# Shaping a nanobody against dihydroneopterin aldolase

An arginine sits at the end of a helix on 7,8-dihydroneopterin aldolase from Chloroflexota, amid alanines, glutamates and a proline-bearing loop. This patch is the site for a nanobody. All structures and binding effects described here come from computation, not experiment.

Target sequence: MSDKIVITGLQFHMPIGVSAAEREVGQRLRVDMEVSLDLSRAGASDVLEDTVSYAELVDTVLAVAAEMQPRLVEHLAERLAEAILARFPVEQVWLRLLKTPPPLPAAIEAAGVEIVRNA

Starting nanobody: QVQLVESGGGLVQAGGSLKVSCAASGRISSRAMMAWFRQAPGKEREFVSGILLDWLGYYADSVKGRFTISRDNTKNTVSLQMDSLKPEDTAVYYCAARTRRRNDFTSPSNYDYWGQGTQVTVSS

Here is the predicted structure of the unmutated complex.
């Protein structure tokens, strides 16, 4: 049994891509995230410090995005997971990172990666 | 046991630059957050900048774009490069470290280890 904090559809724009031109233009990204921790204490206490703030999770994602100009979504996903695990007392991070749309000659709504990282 | 020692403070004219550094003795996890706080006379200690790992920096609104935090885990040091300094930046600057992970990182009460501080004075 694993309780989770959920963030769905966090969208932002940042420099990312294999080519310099892609990084200069930037890409629209979407993050879906689940972080695993025991929520029963906060459920009983109603105290913010007994849980992890999803506002602070969002701010961390945006801080990582502001610091980076990665080539690969795999690398960005890894850095996001690393930052979340280092900052918050969570057991696991699941995240899906998508370009929406990806810069391809095909009509695709989204493409990217999904990873799981443990503490 | 962790001990933090700041250096690099001094007097500088407004618009100038200064770099303060913090050497840590003992082991500090690369996941421990390290931060700079400052305290002006008659004011409370306030968050200036923090760094998570060796690459993710956070900044108070009043210093964003002017200050840059960096961390060298091989030398066990954290530095704060302060550019475009203003008289309002005059304060004692304290290095701090925490090992507990919590939502808030801007309150001094969330930090376990502190240096003795270094004076930064910006003249107009």
């Amino acid at each position: 049994m694993s309780d989770k904090i959920v963030i769905t559809g966090l969208q932002f724009h940042m420099p990312i891509g294999v080519s310099a031109a892609e990084r200069e233009v930037g890409q629209r990204l979407r993050v879906d995230m689940e972080v695993s921790l025991d929520l029963s204490r906060a459920g009983a206490s109603d105290v913010l410090e007994d849980t992890v703030s999803y506002a602070e999770l969002v701010d961390t994602v945006l801080a990582v995005a502001a610091e980076m100009q990665p080539r690969l979504v795999e690398h960005l996903a890894e850095r996001l997971a690393e930052a979340i695990l280092a900052r918050f007392p969570v057991e696991q991070v699941w995240l899906r990172l998508l370009k929406t749309p990806p810069p391809l000659p095909a009509a695709i709504e989204a493409a990217g990666v999904e990873i799981v990282r443990n503490a | 046991q962790v001990q933090l020692v700041e250096s690099g403070g001094g007097l500088v004219q407004a618009g100038g630059s200064l770099k303060v550094s913090c050497a840590a003795s003992g082991r500090i996890s690369s996941r421990a957050m390290m931060a700079w706080f400052r305290q002006a006379p008659g004011k409370e200690r306030e968050f200036v900048s923090g760094i998570l790992l060796d690459w993710l920096g956070y900044y108070a609104d009043s210093v964003k774009g002017r200050f840059t935090i960096s961390r060298d885990n091989t030398k066990n040091t954290v530095s704060l490069q302060m550019d475009s300094l203003k008289p309002e930046d005059t304060a004692v600057y304290y290095c701090a470290a925490r090992t507990r992970r919590r939502n808030d990182f801007t309150s001094p009460s969330n930090y376990d280890y502190w240096g003795q501080g270094t004076q930064v004075t910006v003249s107009s």

Numbering runs sequentially along each chain, with no antibody scheme. The arginine is the target's R87. Each mutant is compared with the template, the best design up to that point.

## CDR3 and the end of the helix

What does R102P + D104S do in the binder's CDR3?

Prediction: The modelled interaction gets stronger. Binder R102 gives up a salt bridge with target E49, and the proline nestles against target V52 and P89. Position 104 only grazes the target before and after. Binder R100 also takes over from R101 in hydrogen-bonding to the backbone of target L85. Proline may suit this nonpolar spot and stiffen the loop, though either substitution could be responsible. Both enter the template.

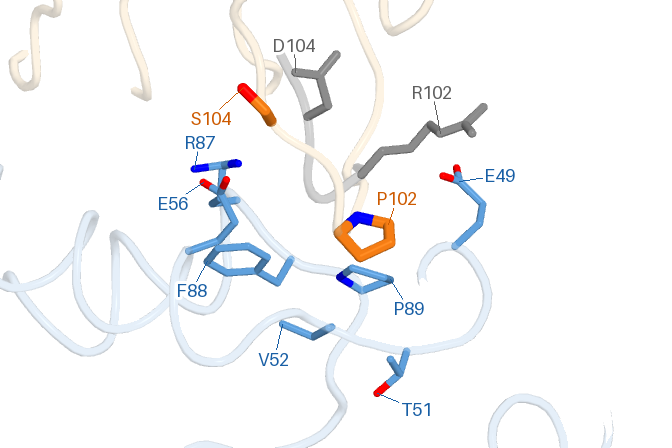
R102P + D104S near target E49, V52, R87 and P89, with old side chains gray, new ones orange and target residues blue. These views use one predicted model apiece and draw its polar contacts as dashes; a bond that most other predictions lack is treated as absent in the text.

## CDR2 and neighbouring CDR3 positions

How does L53T fare in CDR2?

Prediction: Predicted affinity is much lower. The leucine lies against target E82 and A86, whereas threonine reaches only E82. A shorter, more polar side chain probably leaves the alanine's methyl group poorly covered.

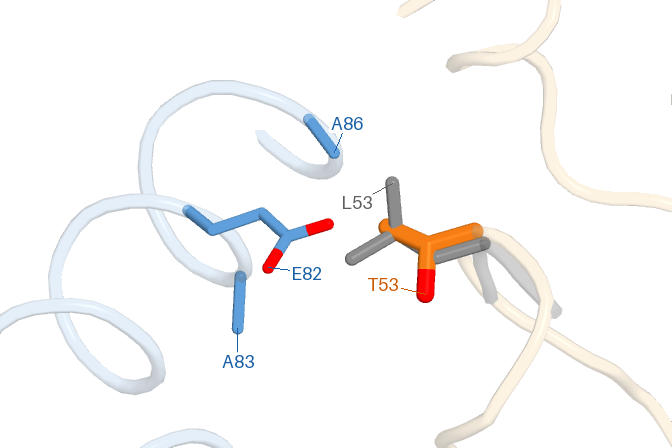
L53T beside target E82, A83 and A86.

What follows from G57S + Y58R, further along CDR2?

Prediction: The predicted effect is strongly negative. Serine forms a hydrogen bond to target E67, which glycine only brushed. Arginine trades the tyrosine's contact with target A63 for a salt bridge to D59, but also comes near the positive R87. Binder R100 loses contacts with target L85, A86 and R87. Repulsion and lost packing may outweigh the new polar bonds.

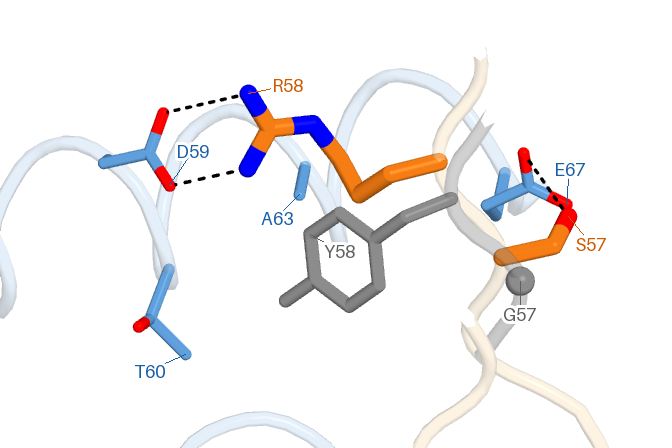
G57S + Y58R with target D59, T60, A63 and E67.

What happens with R98T + P102V in CDR3?

Prediction: This mutant underperforms in silico. Threonine removes a positive charge near target R87, which should be welcome, but finds no lasting contact. Valine bonds to R87 through its backbone and lacks the proline's fit against target V52 and P89. Losing that fit is a plausible cost, although the two substitutions cannot be separated.

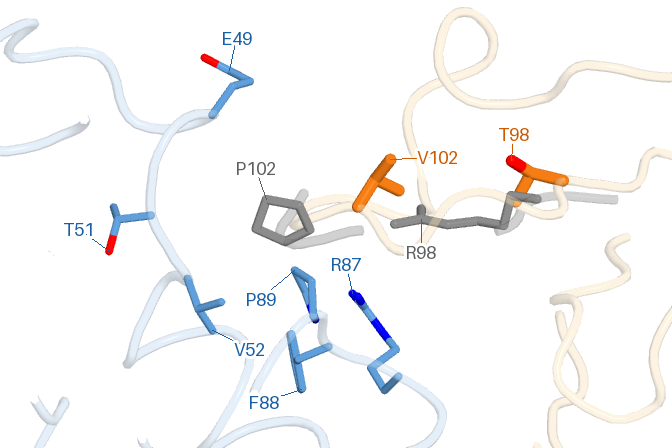
R98T + P102V, with target V52, R87 and P89 drawn.

And R101W, in the same loop?

Prediction: Predicted affinity decreases. Binder R101 makes a main-chain hydrogen bond with the backbone of target R87. Tryptophan instead rests against R87 and P89, while binder R100 loses its packing with target A86, R87 and F88. The bulky ring may be crowding its neighbour.

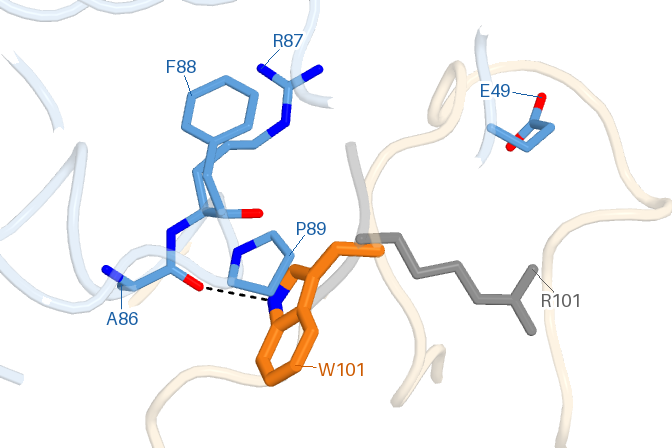
R101W next to target A86, R87, F88 and P89.

What comes of L52Q + Y58Q in CDR2?

Prediction: The modelled interaction gets far weaker. Binder L52 spans target A83, A86 and R87. Glutamine hydrogen-bonds to R87 and the A86 backbone but no longer covers A83. Binder Q58 leaves target A63, and binder L56 slips off A63, V64 and E67. The hydrogen bonds appear to be a poor exchange for nonpolar contact across two helices.

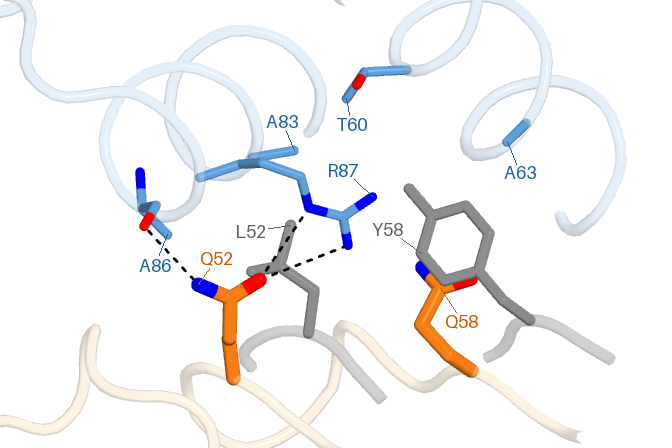
L52Q + Y58Q with target T60, A63, A83, A86 and R87.

How does the CDR2 pair L53R + Y58I compare?

Prediction: Predicted affinity falls sharply. The template's leucine touches target E82 and A86, and its tyrosine touches A63. The mutant cannot be placed reliably on the target, so no new contacts are available to explain the drop.

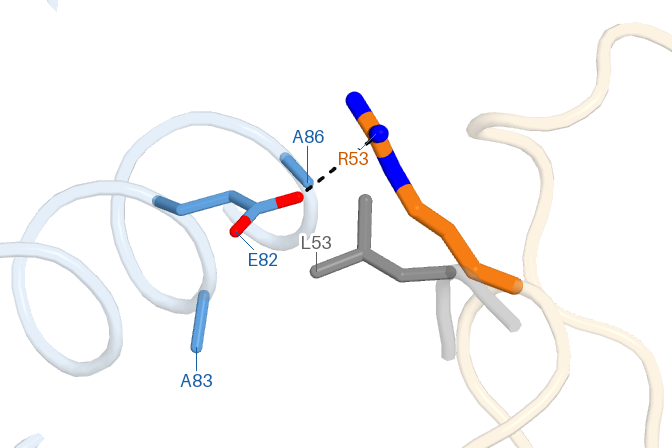
L53R, shown with target E82, A83 and A86.

What about Y58D + N103G, in CDR2 and CDR3?

Prediction: The mutant underperforms by a wide margin in silico. Aspartate makes no consistent contact where tyrosine met target A63. Glycine retains the backbone bond to target R87 but loses the asparagine's hydrogen bond to E49. Binder R100 also sheds contacts around the helix end. Lost packing and a looser CDR3 could both contribute.

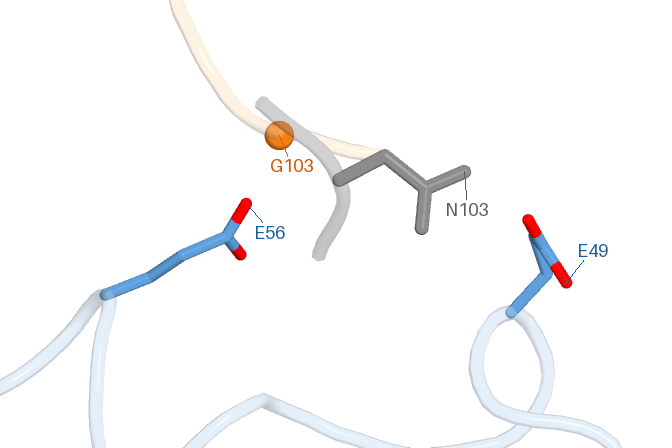
N103G near target E49 and E56.

## The helix face under CDR2

What does L52W do on its own?

Prediction: The predicted effect is large and negative. Like leucine, tryptophan contacts target A86 and R87, and it adds a hydrogen bond to the A86 backbone. However, it misses A83, the nanobody shifts, and binder L56 leaves target A63, V64 and E67. The ring seems too big to let CDR2 settle as before.

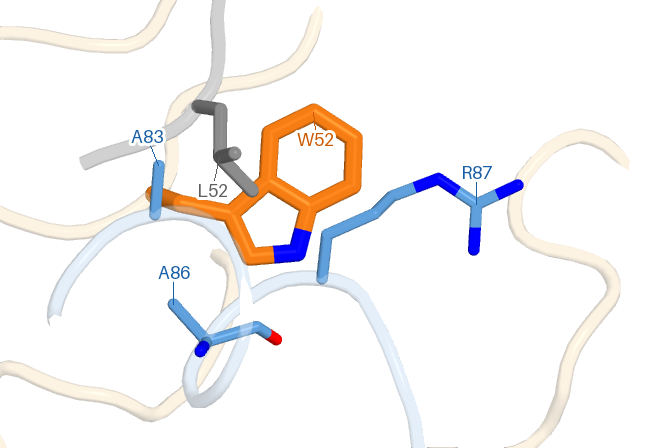
L52W against target A83, A86 and R87.

And L52S at the same position?

Prediction: Here too, predicted affinity is far lower. Serine merely skims target A86, giving up the leucine's hold on A83 and R87. The nanobody again moves, and binder R100 loses contacts with target L85 and A86. With both larger and smaller side chains losing, the site appears to prefer leucine's size and nonpolar character.

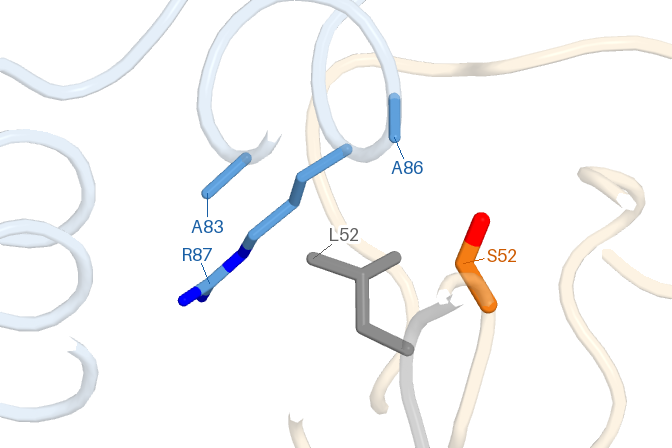
L52S against target A83, A86 and R87.

## CDR1 and the edge of CDR2

What is the effect of A32P + G57T, in CDR1 and CDR2?

Prediction: Predicted affinity increases. Where glycine scarcely reached target E67, threonine hydrogen-bonds to it through both side chain and backbone. Binder W55 gains contact with target A83. Neither residue at binder position 32 holds a stable contact, though proline may shape CDR1. The E67 bonds are a likely help, but serine also bonded there in a losing mutant, and threonine is not tested alone. Both substitutions are carried forward.

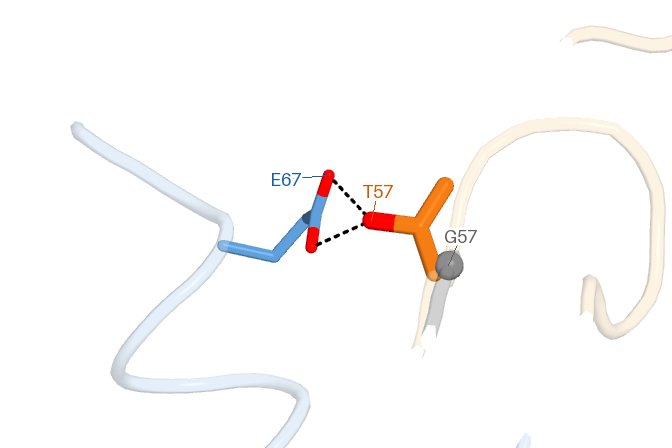
G57T beside target E67.

How does R31I in CDR1 turn out?

Prediction: It outperforms the template in silico. Neither arginine nor isoleucine keeps a contact with the target, but the neighbouring binder P32 now leans on target A86. The benefit may therefore be indirect, through the position of CDR1. I31 joins the template.

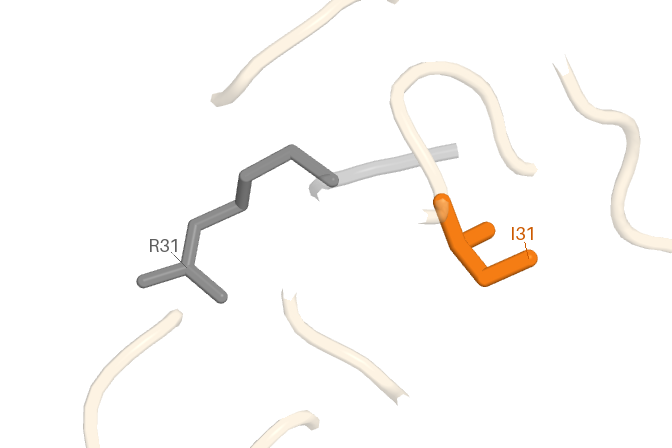
R31I, with no target residue close enough to be drawn.

## The target's proline loop and its surroundings

What does R100Y + F105I do in CDR3?

Prediction: The modelled interaction weakens greatly. Binder R100 hydrogen-bonds to the backbone of target L85, F88 and V90 while lying along R87, F88 and P89. Tyrosine contacts A86, F88 and P89 but makes none of those bonds. At binder position 105, isoleucine touches R87 as phenylalanine did. The likelier loss is the arginine, whose guanidinium group can serve several backbone carbonyls at once.

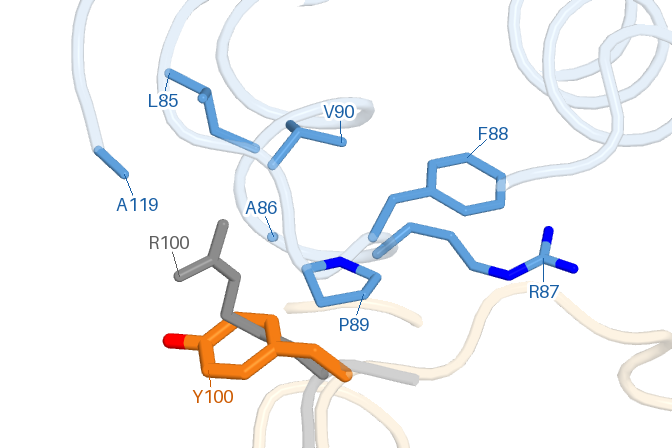
R100Y with target L85, A86, R87, F88, P89 and V90.

What if T57G + P102R restores two starting residues?

Prediction: Predicted affinity drops steeply. Glycine forfeits the hydrogen bonds to target E67. Arginine regains the salt bridge with target E49 and adds a backbone bond to R87, but abandons the proline's contact with V52 and P89. Binder R100 loses its bonds to target L85 and F88. This supports the value of T57 and P102 together, without apportioning it.

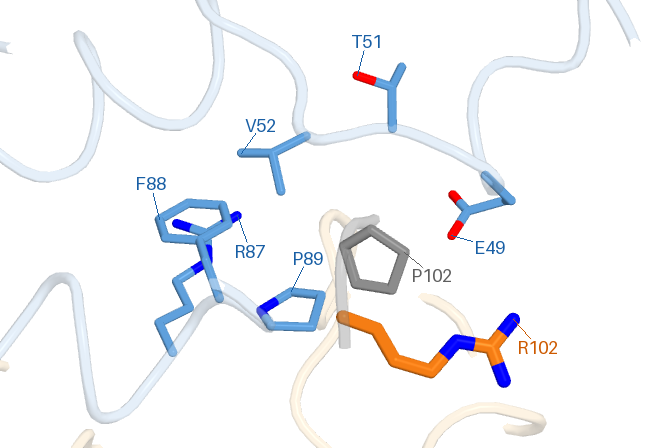
P102R near target E49, V52, R87 and P89.

How does L52G + R101L, in CDR2 and CDR3, perform?

Prediction: The predicted effect is heavily negative. Glycine removes the side chain that covers target A83, A86 and R87, and leucine replaces an arginine whose backbone bonds to R87. No trustworthy binding arrangement emerges, so new contacts are unknown. Given L52S, the glycine alone might be enough to explain the loss.

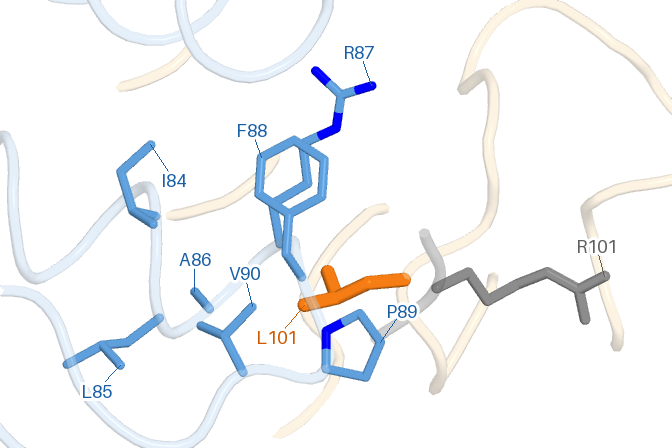
R101L laid onto the template's pose, near target A86, R87, F88 and P89.

## What the target wants

The best design carries R31I + A32P + G57T + R102P + D104S. Its predicted affinity is far higher than that of the starting nanobody, and its interface is modelled with confidence.

Best design: QVQLVESGGGLVQAGGSLKVSCAASGRISSIPMMAWFRQAPGKEREFVSGILLDWLTYYADSVKGRFTISRDNTKNTVSLQMDSLKPEDTAVYYCAARTRRPNSFTSPSNYDYWGQGTQVTVSS

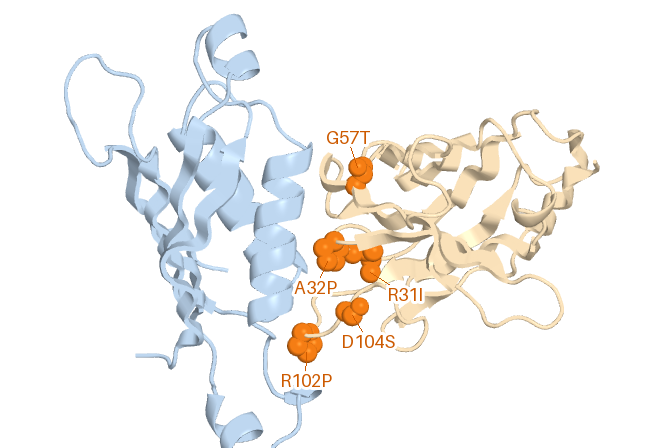
The whole final complex, with the target pale blue, the binder pale orange and side chains that differ from the start as orange spheres.

The predictions favor nonpolar cover for the target's two helices. Binder L52 and L53 provide it around target A83 and A86, with the clearest evidence from single substitutions. Binder W55 and L56, never varied, extend it towards target V64. Tyrosine at binder position 58 appears useful over target A63, though every replacement comes with a second substitution. At the edge, a hydroxyl such as that of binder T57 suits target E67.

Around target R87 and the following loop, the predictions favor binder R100 for bonding to the target backbone, R101 over tryptophan, and a compact P102 against target V52 and P89. Binder N103 and F105 also meet R87. In CDR1, isoleucine is preferred to arginine at position 31, beside a P32 that rests on target A86.

The models argue against shrinking or enlarging binder L52, making L53 small and polar, and disturbing R100. They also caution against giving up nonpolar contact for a salt bridge or hydrogen bond, since several mutants gain such bonds and still lose predicted affinity.